# Mutating a minibinder against a PqqD family protein

The starting design is a 94-residue minibinder that lays its last strand alongside a strand of its target, a PqqD family protein from Bacilli. All structures and effects on binding described here are computed predictions, not laboratory measurements.

Target: MVRKVKRELKIINQDDGAMVLDKSRGIYFQVNAAGVIMLEGLSRGMTMDELVKKLENTFSIDYAQAKTDVNEFIDLLKEMELA

Starting design: MLEKFRKLLNSPNKKDLAKEGIKLSSEEAKEFLEKYPKLKKFLEENGISPDDYEAYKFSPEEDGPFEGLFLGNEDKKEYRLIIISKNSFVVLAQ

Predicted starting complex, target first:
């Protein structure tokens, strides 16, 4: 079960991605366009299945690739204690 | 996995860095960064050059999808631990 992002993060949108800051821990997190979708979706409470479908539709990729991308992104957030 | 590298970030030690990762020459570090244009741009904007920083490449997880890069300049007391994935990179600074 994917939990909401643990901390209120400042998200600064960029041309093809975003920068996310957690200054209290010295963490700088740069994401591309797919990462923005996943990060914003998690902040809004989207489920893993909803994220996968969003990536499939937005980037025209198959289910297996989208699921892998979502799982890898969530694993990274957990390693950084952001989710 | 990250805990041991976080400890190296807080107490950098060349012996431990060489034990946990592979030291890159300045040219090897530049080649590495060519694979990651957004990270390269971020480092440039922050004044971090492979010519001035020692670089160590490591694998954050056995069989995992991430790559790791440790950058350090002992004279400036500036250290960065970087984890790179398909859709993102994370920079931890001392």

Binder residues F89, V91 and A93 form backbone hydrogen bonds with the target's Q30, Y28 and G26. The binder's S88, V90 and L92 rest on a hydrophobic patch made of target I27, F29, V31, L76 and M80. Nearby target helices carry the acidic D69, E72, D75 and E79.

## S88W/V90L/L92F

Binder S88 touches target F29 and V31, V90 touches F29, L76 and M80, and L92 touches I27 and M80. Does S88W/V90L/L92F disrupt association?

Prediction: No, association is promoted, and this variant becomes the running best.

The binder shifts, pairing its F89, V91 and A93 with target N32, Q30 and Y28. W88 reaches target M38, D69, E72, F73 and L76 and hydrogen-bonds to the D69 backbone. L90 covers target F29, V31 and L76, while F92 covers I27, F29, M80 and L82. Together, the larger side chains probably fill the hydrophobic surface better.

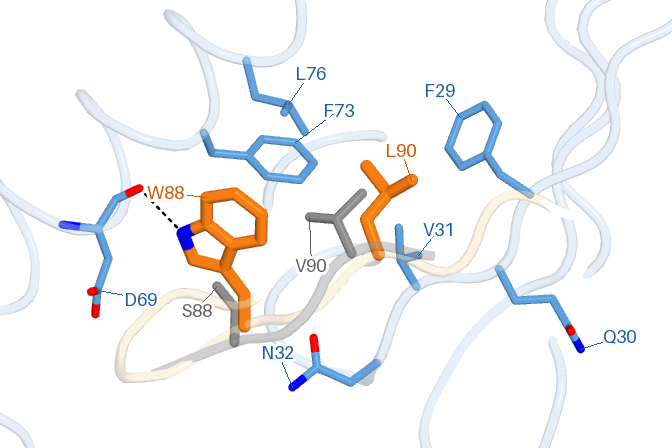
S88W and V90L near target F29, V31, D69 and L76, with the old binder laid onto the new pose (old side chains gray, new orange, target blue). In every panel, a dashed line is a polar contact in that particular model; the text counts only contacts that most of the models share.

## W88D/F89Y/F92L

Binder W88 lies against the target's helices, F89 against its N32, and F92 on its hydrophobic patch. Is binding impaired by W88D/F89Y/F92L?

Prediction: Yes, severely impaired.

No reliable pose emerges. A charge among hydrophobic neighbors at 88 and a lost ring at 92 are both plausible causes.

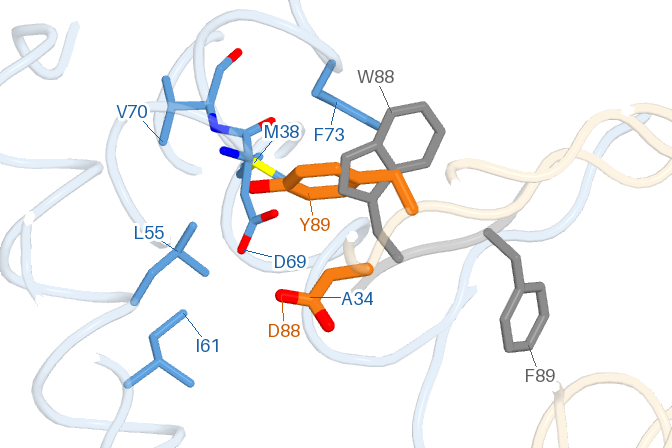
W88D and F89Y laid onto the earlier pose, near target M38, D69 and F73.

## W88K/L90S/A93M

Beside W88, binder L90 contacts target F29, V31 and L76, and A93 pairs with target Y28. If we introduce W88K/L90S/A93M, does binding go down?

Prediction: Yes, it drops sharply.

The binder cannot be placed with confidence, likely because two hydrophobic anchors turn charged or polar.

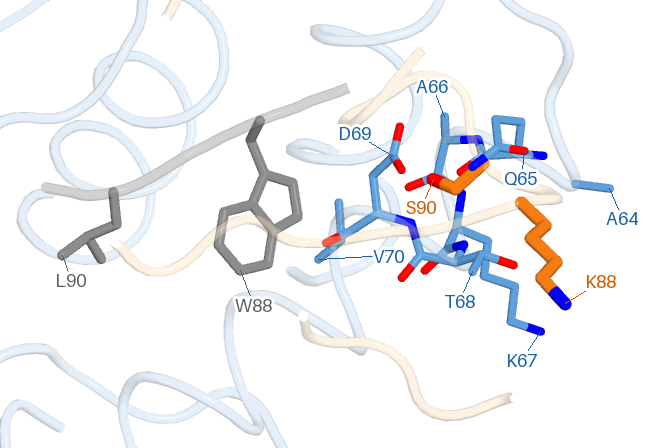
W88K and L90S laid onto the earlier pose, near target A64 through V70.

## I83L/W88F/L90E

Binder I83, W88 and L90 all touch target L76. Does the I83L/W88F/L90E variant bind more tightly than the running best?

Prediction: No, far less tightly.

There is no dependable pose. Burying glutamate in the hydrophobic patch is a likely cost, though this variant does not isolate it.

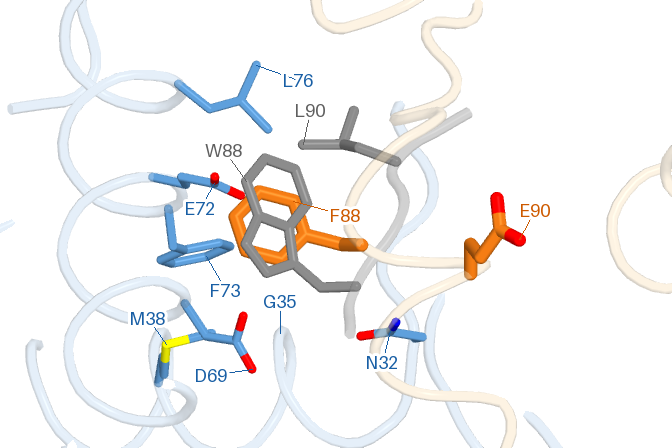
W88F and L90E with target M38, F73 and L76.

## A93L

Binder A93 makes a backbone hydrogen bond with target Y28. Is A93L likely to hurt the interaction?

Prediction: No, it probably stays about the same, and the mutation is not kept.

Leucine retains the bond and adds contact with target Y28, F29 and Q30, apparently to little benefit.

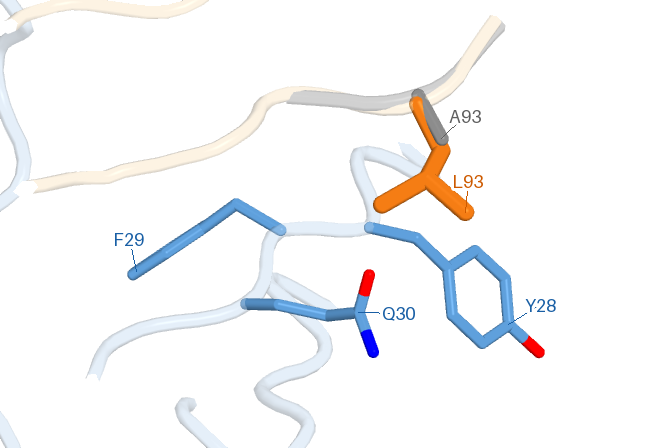
A93L beside target Y28, F29 and Q30.

## F89Q

Binder F89 rests against target N32 and pairs with its backbone. What is the net effect of F89Q?

Prediction: A large net loss in binding.

The pose becomes uncertain. Glutamine could make the same backbone bond, so the ring probably matters, through packing or by steadying the strand.

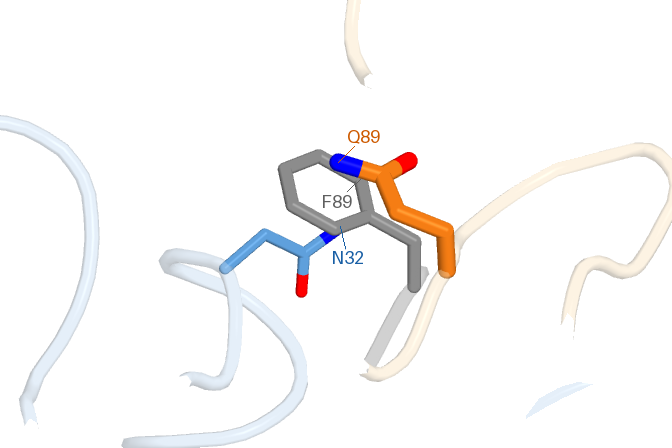
F89Q beside target N32.

## R6F

In the binder's first helix, R6 forms a salt bridge with target E79. Does R6F disrupt association?

Prediction: Yes, association is weakened.

F6 moves onto target I27 and M80, which binder L9 and F5 respectively cease to touch. The ring seems to replace existing packing while giving up a charge pair.

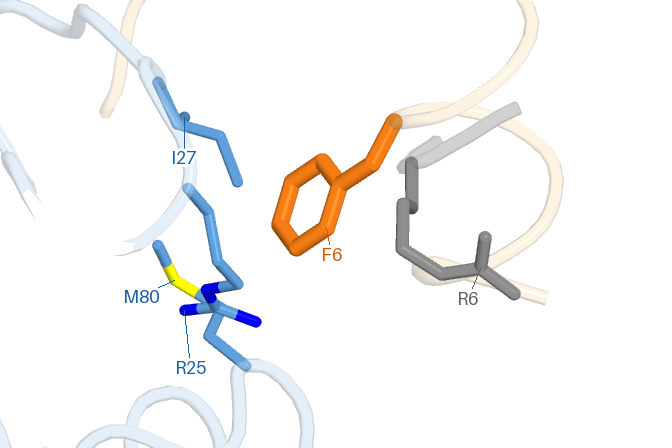
R6F near target R25, I27 and M80, with the old binder laid onto the new pose.

## W88K/F89T/F92V

The binder's aromatic W88, F89 and F92 touch target residues including F73, N32 and F29, respectively. Is binding impaired by W88K/F89T/F92V?

Prediction: Yes, greatly impaired.

No trustworthy complex results. Threonine and valine suit strands, but losing all three rings presumably removes too much packing.

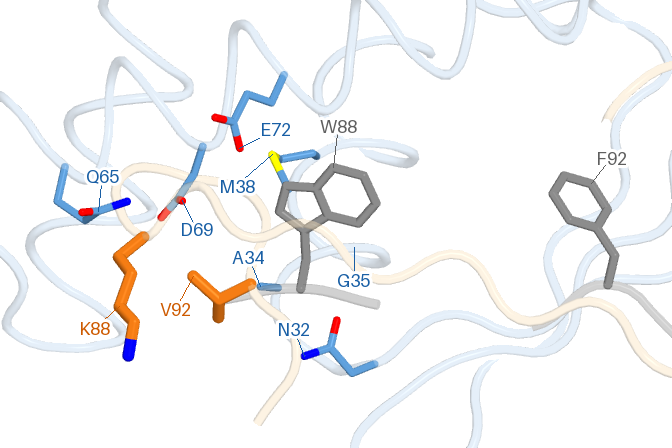
W88K and F92V laid onto the earlier pose, near target M38, D69 and E72.

## F92A

Binder F92 sits against target I27, F29, M80 and L82. If we introduce F92A, does binding go down?

Prediction: Yes, it drops steeply.

Alanine only grazes target Y28 and F29, and binder W88 loses its hydrogen bond to target D69. This single mutation suggests that position 92 needs hydrophobic bulk.

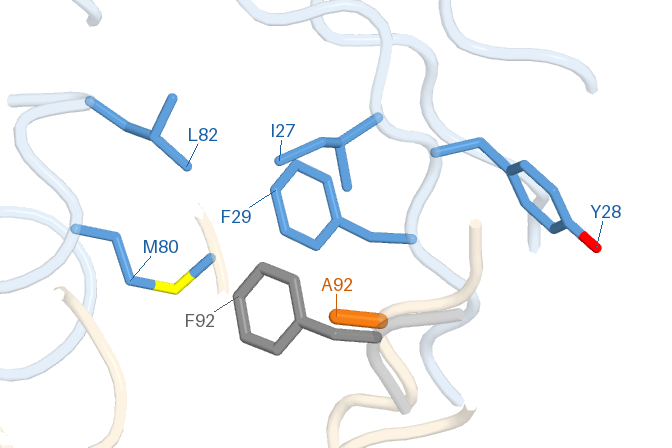
F92A with target I27, F29, M80 and L82.

## I83V/N87D/W88F

Binder I83 touches target L76, while loop residues N87 and W88 both hydrogen-bond to target D69. Does the I83V/N87D/W88F variant bind more tightly than the running best?

Prediction: No, about as tightly, so the running best stands.

V83 still touches target L76, and F88 keeps most of tryptophan's packing. D87 sits near the like charge of target D69 but hydrogen-bonds to target Q65, which may compensate.

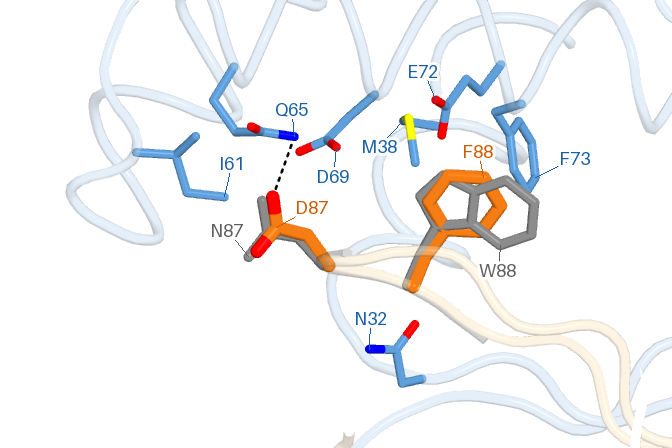
W88F and N87D with target M38, Q65, D69 and F73.

## F42H/E61K/V91I

Binder F42, in a helix, touches target Q30, and V91 pairs with that residue's backbone. The binder's loop residue E61 has no steady partner. Is F42H/E61K/V91I likely to hurt the interaction?

Prediction: No, it should actually help, and all three mutations carry forward.

K61 forms a salt bridge with target D75, I91 keeps the backbone pairing, and H42 only brushes target Q30. Complementing the acidic helix is a plausible reason, although the credit cannot be divided.

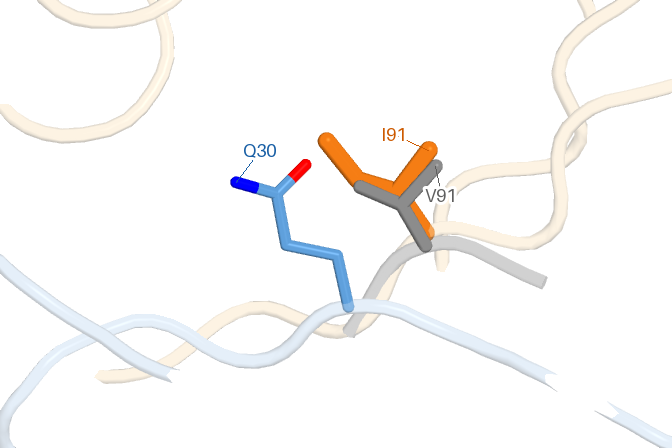
V91I beside target Q30.

## A93Y

Binder A93 now makes only glancing contact with target Y28. What is the net effect of A93Y?

Prediction: Essentially no net effect, so alanine stays.

Tyrosine lies against target M19 and Y28 and hydrogen-bonds to Q30. As with leucine, extra contacts at the strand's end seem to matter little.

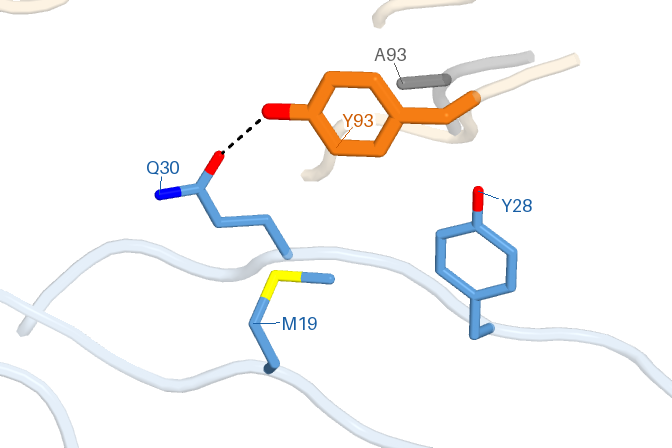
A93Y with target M19, Y28 and Q30.

## R6H/N87L/F89H

Binder R6 forms a salt bridge with target E79, N87 hydrogen-bonds to target D69, and F89 rests on target N32. Does R6H/N87L/F89H disrupt association?

Prediction: Yes, association is weakened.

H6 bonds to the target's E79 backbone, L87 reaches target A34, L55 and F59, and H89 adds a bond to target Q30. These gains may not repay the loss of the salt bridge, amide and phenyl ring.

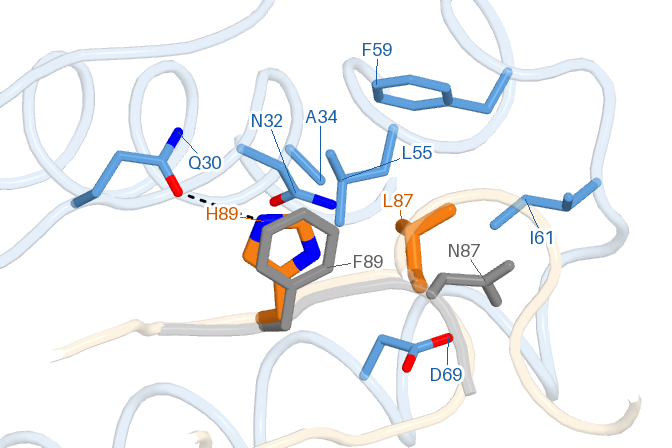
N87L and F89H with target Q30, N32, L55 and D69.

## I91G

Binder I91 pairs with the backbone of target Q30. Is binding impaired by I91G?

Prediction: Yes, badly impaired.

No convincing pose remains. Valine and isoleucine favor an extended backbone, whereas flexible glycine probably loosens the pairing strand.

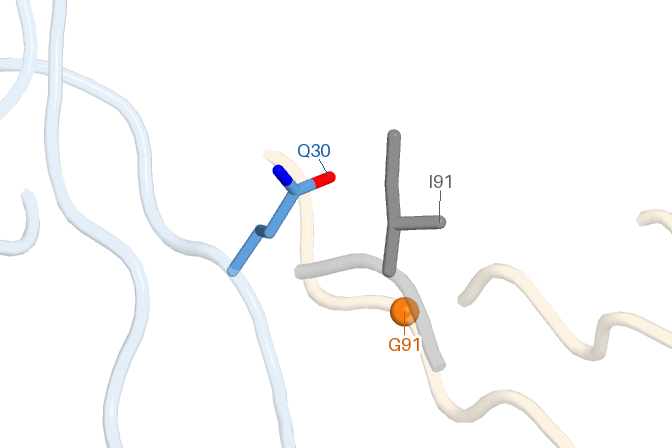
I91G beside target Q30.

## N10H

N10, in the binder's first helix, hydrogen-bonds to target R25. If we introduce N10H, does binding go down?

Prediction: No, it goes up, and this variant becomes the running best.

H10 has no steady partner. Elsewhere, binder K61 gains contact with target E79, and binder F66 with target D75. The contacts at position 10 do not explain the gain.

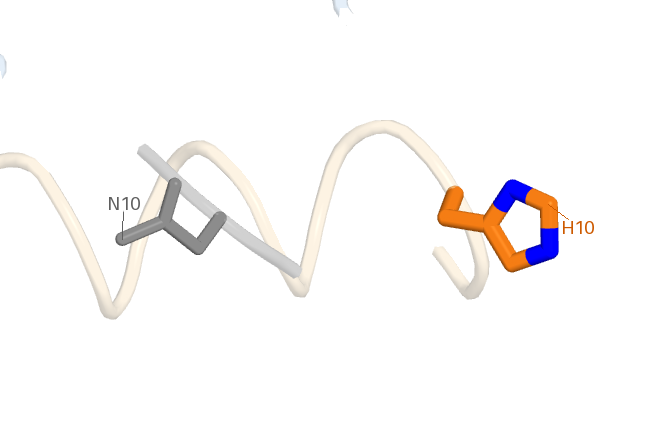
N10H, with the old binder laid onto the new pose and no target residue close enough to draw.

## P65Q

Binder P65, in a loop, leans on target E72. Does the P65Q variant bind more tightly than the running best?

Prediction: No, less tightly.

Glutamine still touches target E72, but binder F66 loses contact with target D75. Proline's rigidity may hold this loop in place.

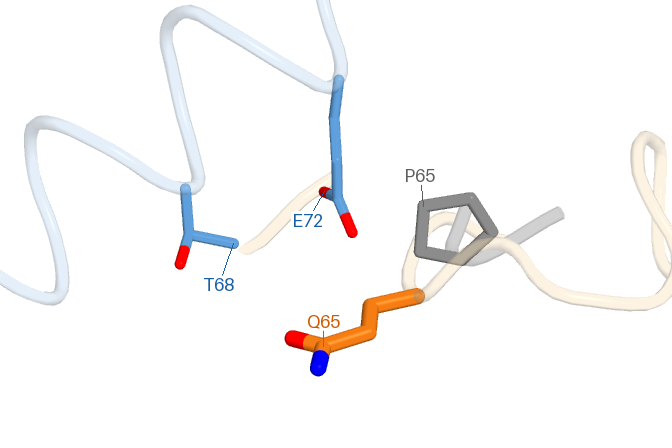
P65Q with target T68 and E72.

## P60S/F66Y/W88F

Binder P60 skims target E79, F66 touches target E72, D75 and L76, and W88 lies against the target's helices. Is P60S/F66Y/W88F likely to hurt the interaction?

Prediction: Yes, it likely hurts a great deal.

Y66 hydrogen-bonds to target E79 but leaves E72 and D75. F88 loses contact with target D69 and L76, and binder K61 loses its salt bridge. W88F is tolerated in an earlier combination, so the changes at 60 and 66 may be responsible, alone or together with it.

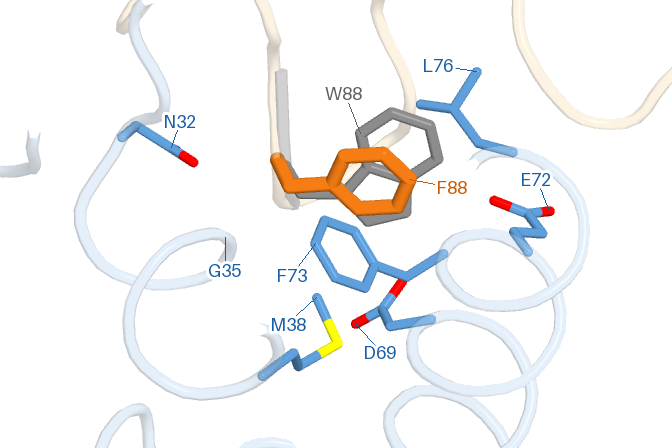
W88F with target M38, E72 and F73.

## What this target wants

The best design overall is S88W/V90L/L92F/F42H/E61K/V91I/N10H. It is predicted to bind far better than the start, with a confidently modelled interface.

Final design: MLEKFRKLLHSPNKKDLAKEGIKLSSEEAKEFLEKYPKLKKHLEENGISPDDYEAYKFSPKEDGPFEGLFLGNEDKKEYRLIIISKNWFLIFAQ

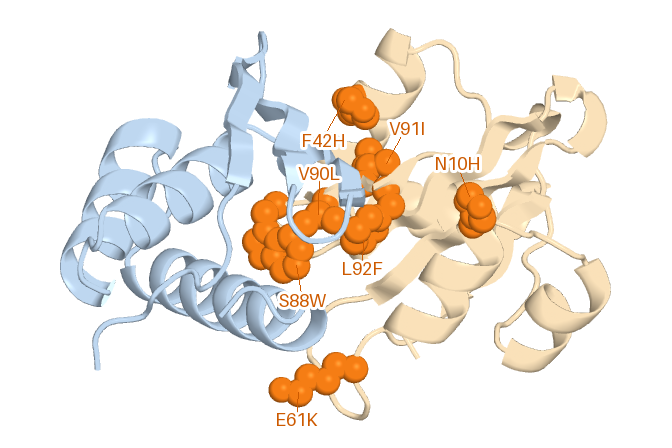
The final complex, with the target pale blue, the binder pale orange and side chains that differ from the start as orange spheres.

The predictions favor a binder strand paired with target Q30 and N32, carrying phenylalanine at 89 and a strand-forming valine or isoleucine at 91. Large hydrophobic side chains appear to anchor it: an aromatic at 88 against target M38 and F73, leucine at 90 against target F29, V31 and L76, and phenylalanine at 92 against target I27, F29 and M80.

Around this core, the favored binder has K61 facing the target's acidic helix, retains R6, P65 and F66, and has histidine at 10. Position 93 is permissive. The predictions argue against charged or small polar residues at 88 and 90, glutamine at 89, glycine at 91 and a small side chain at 92.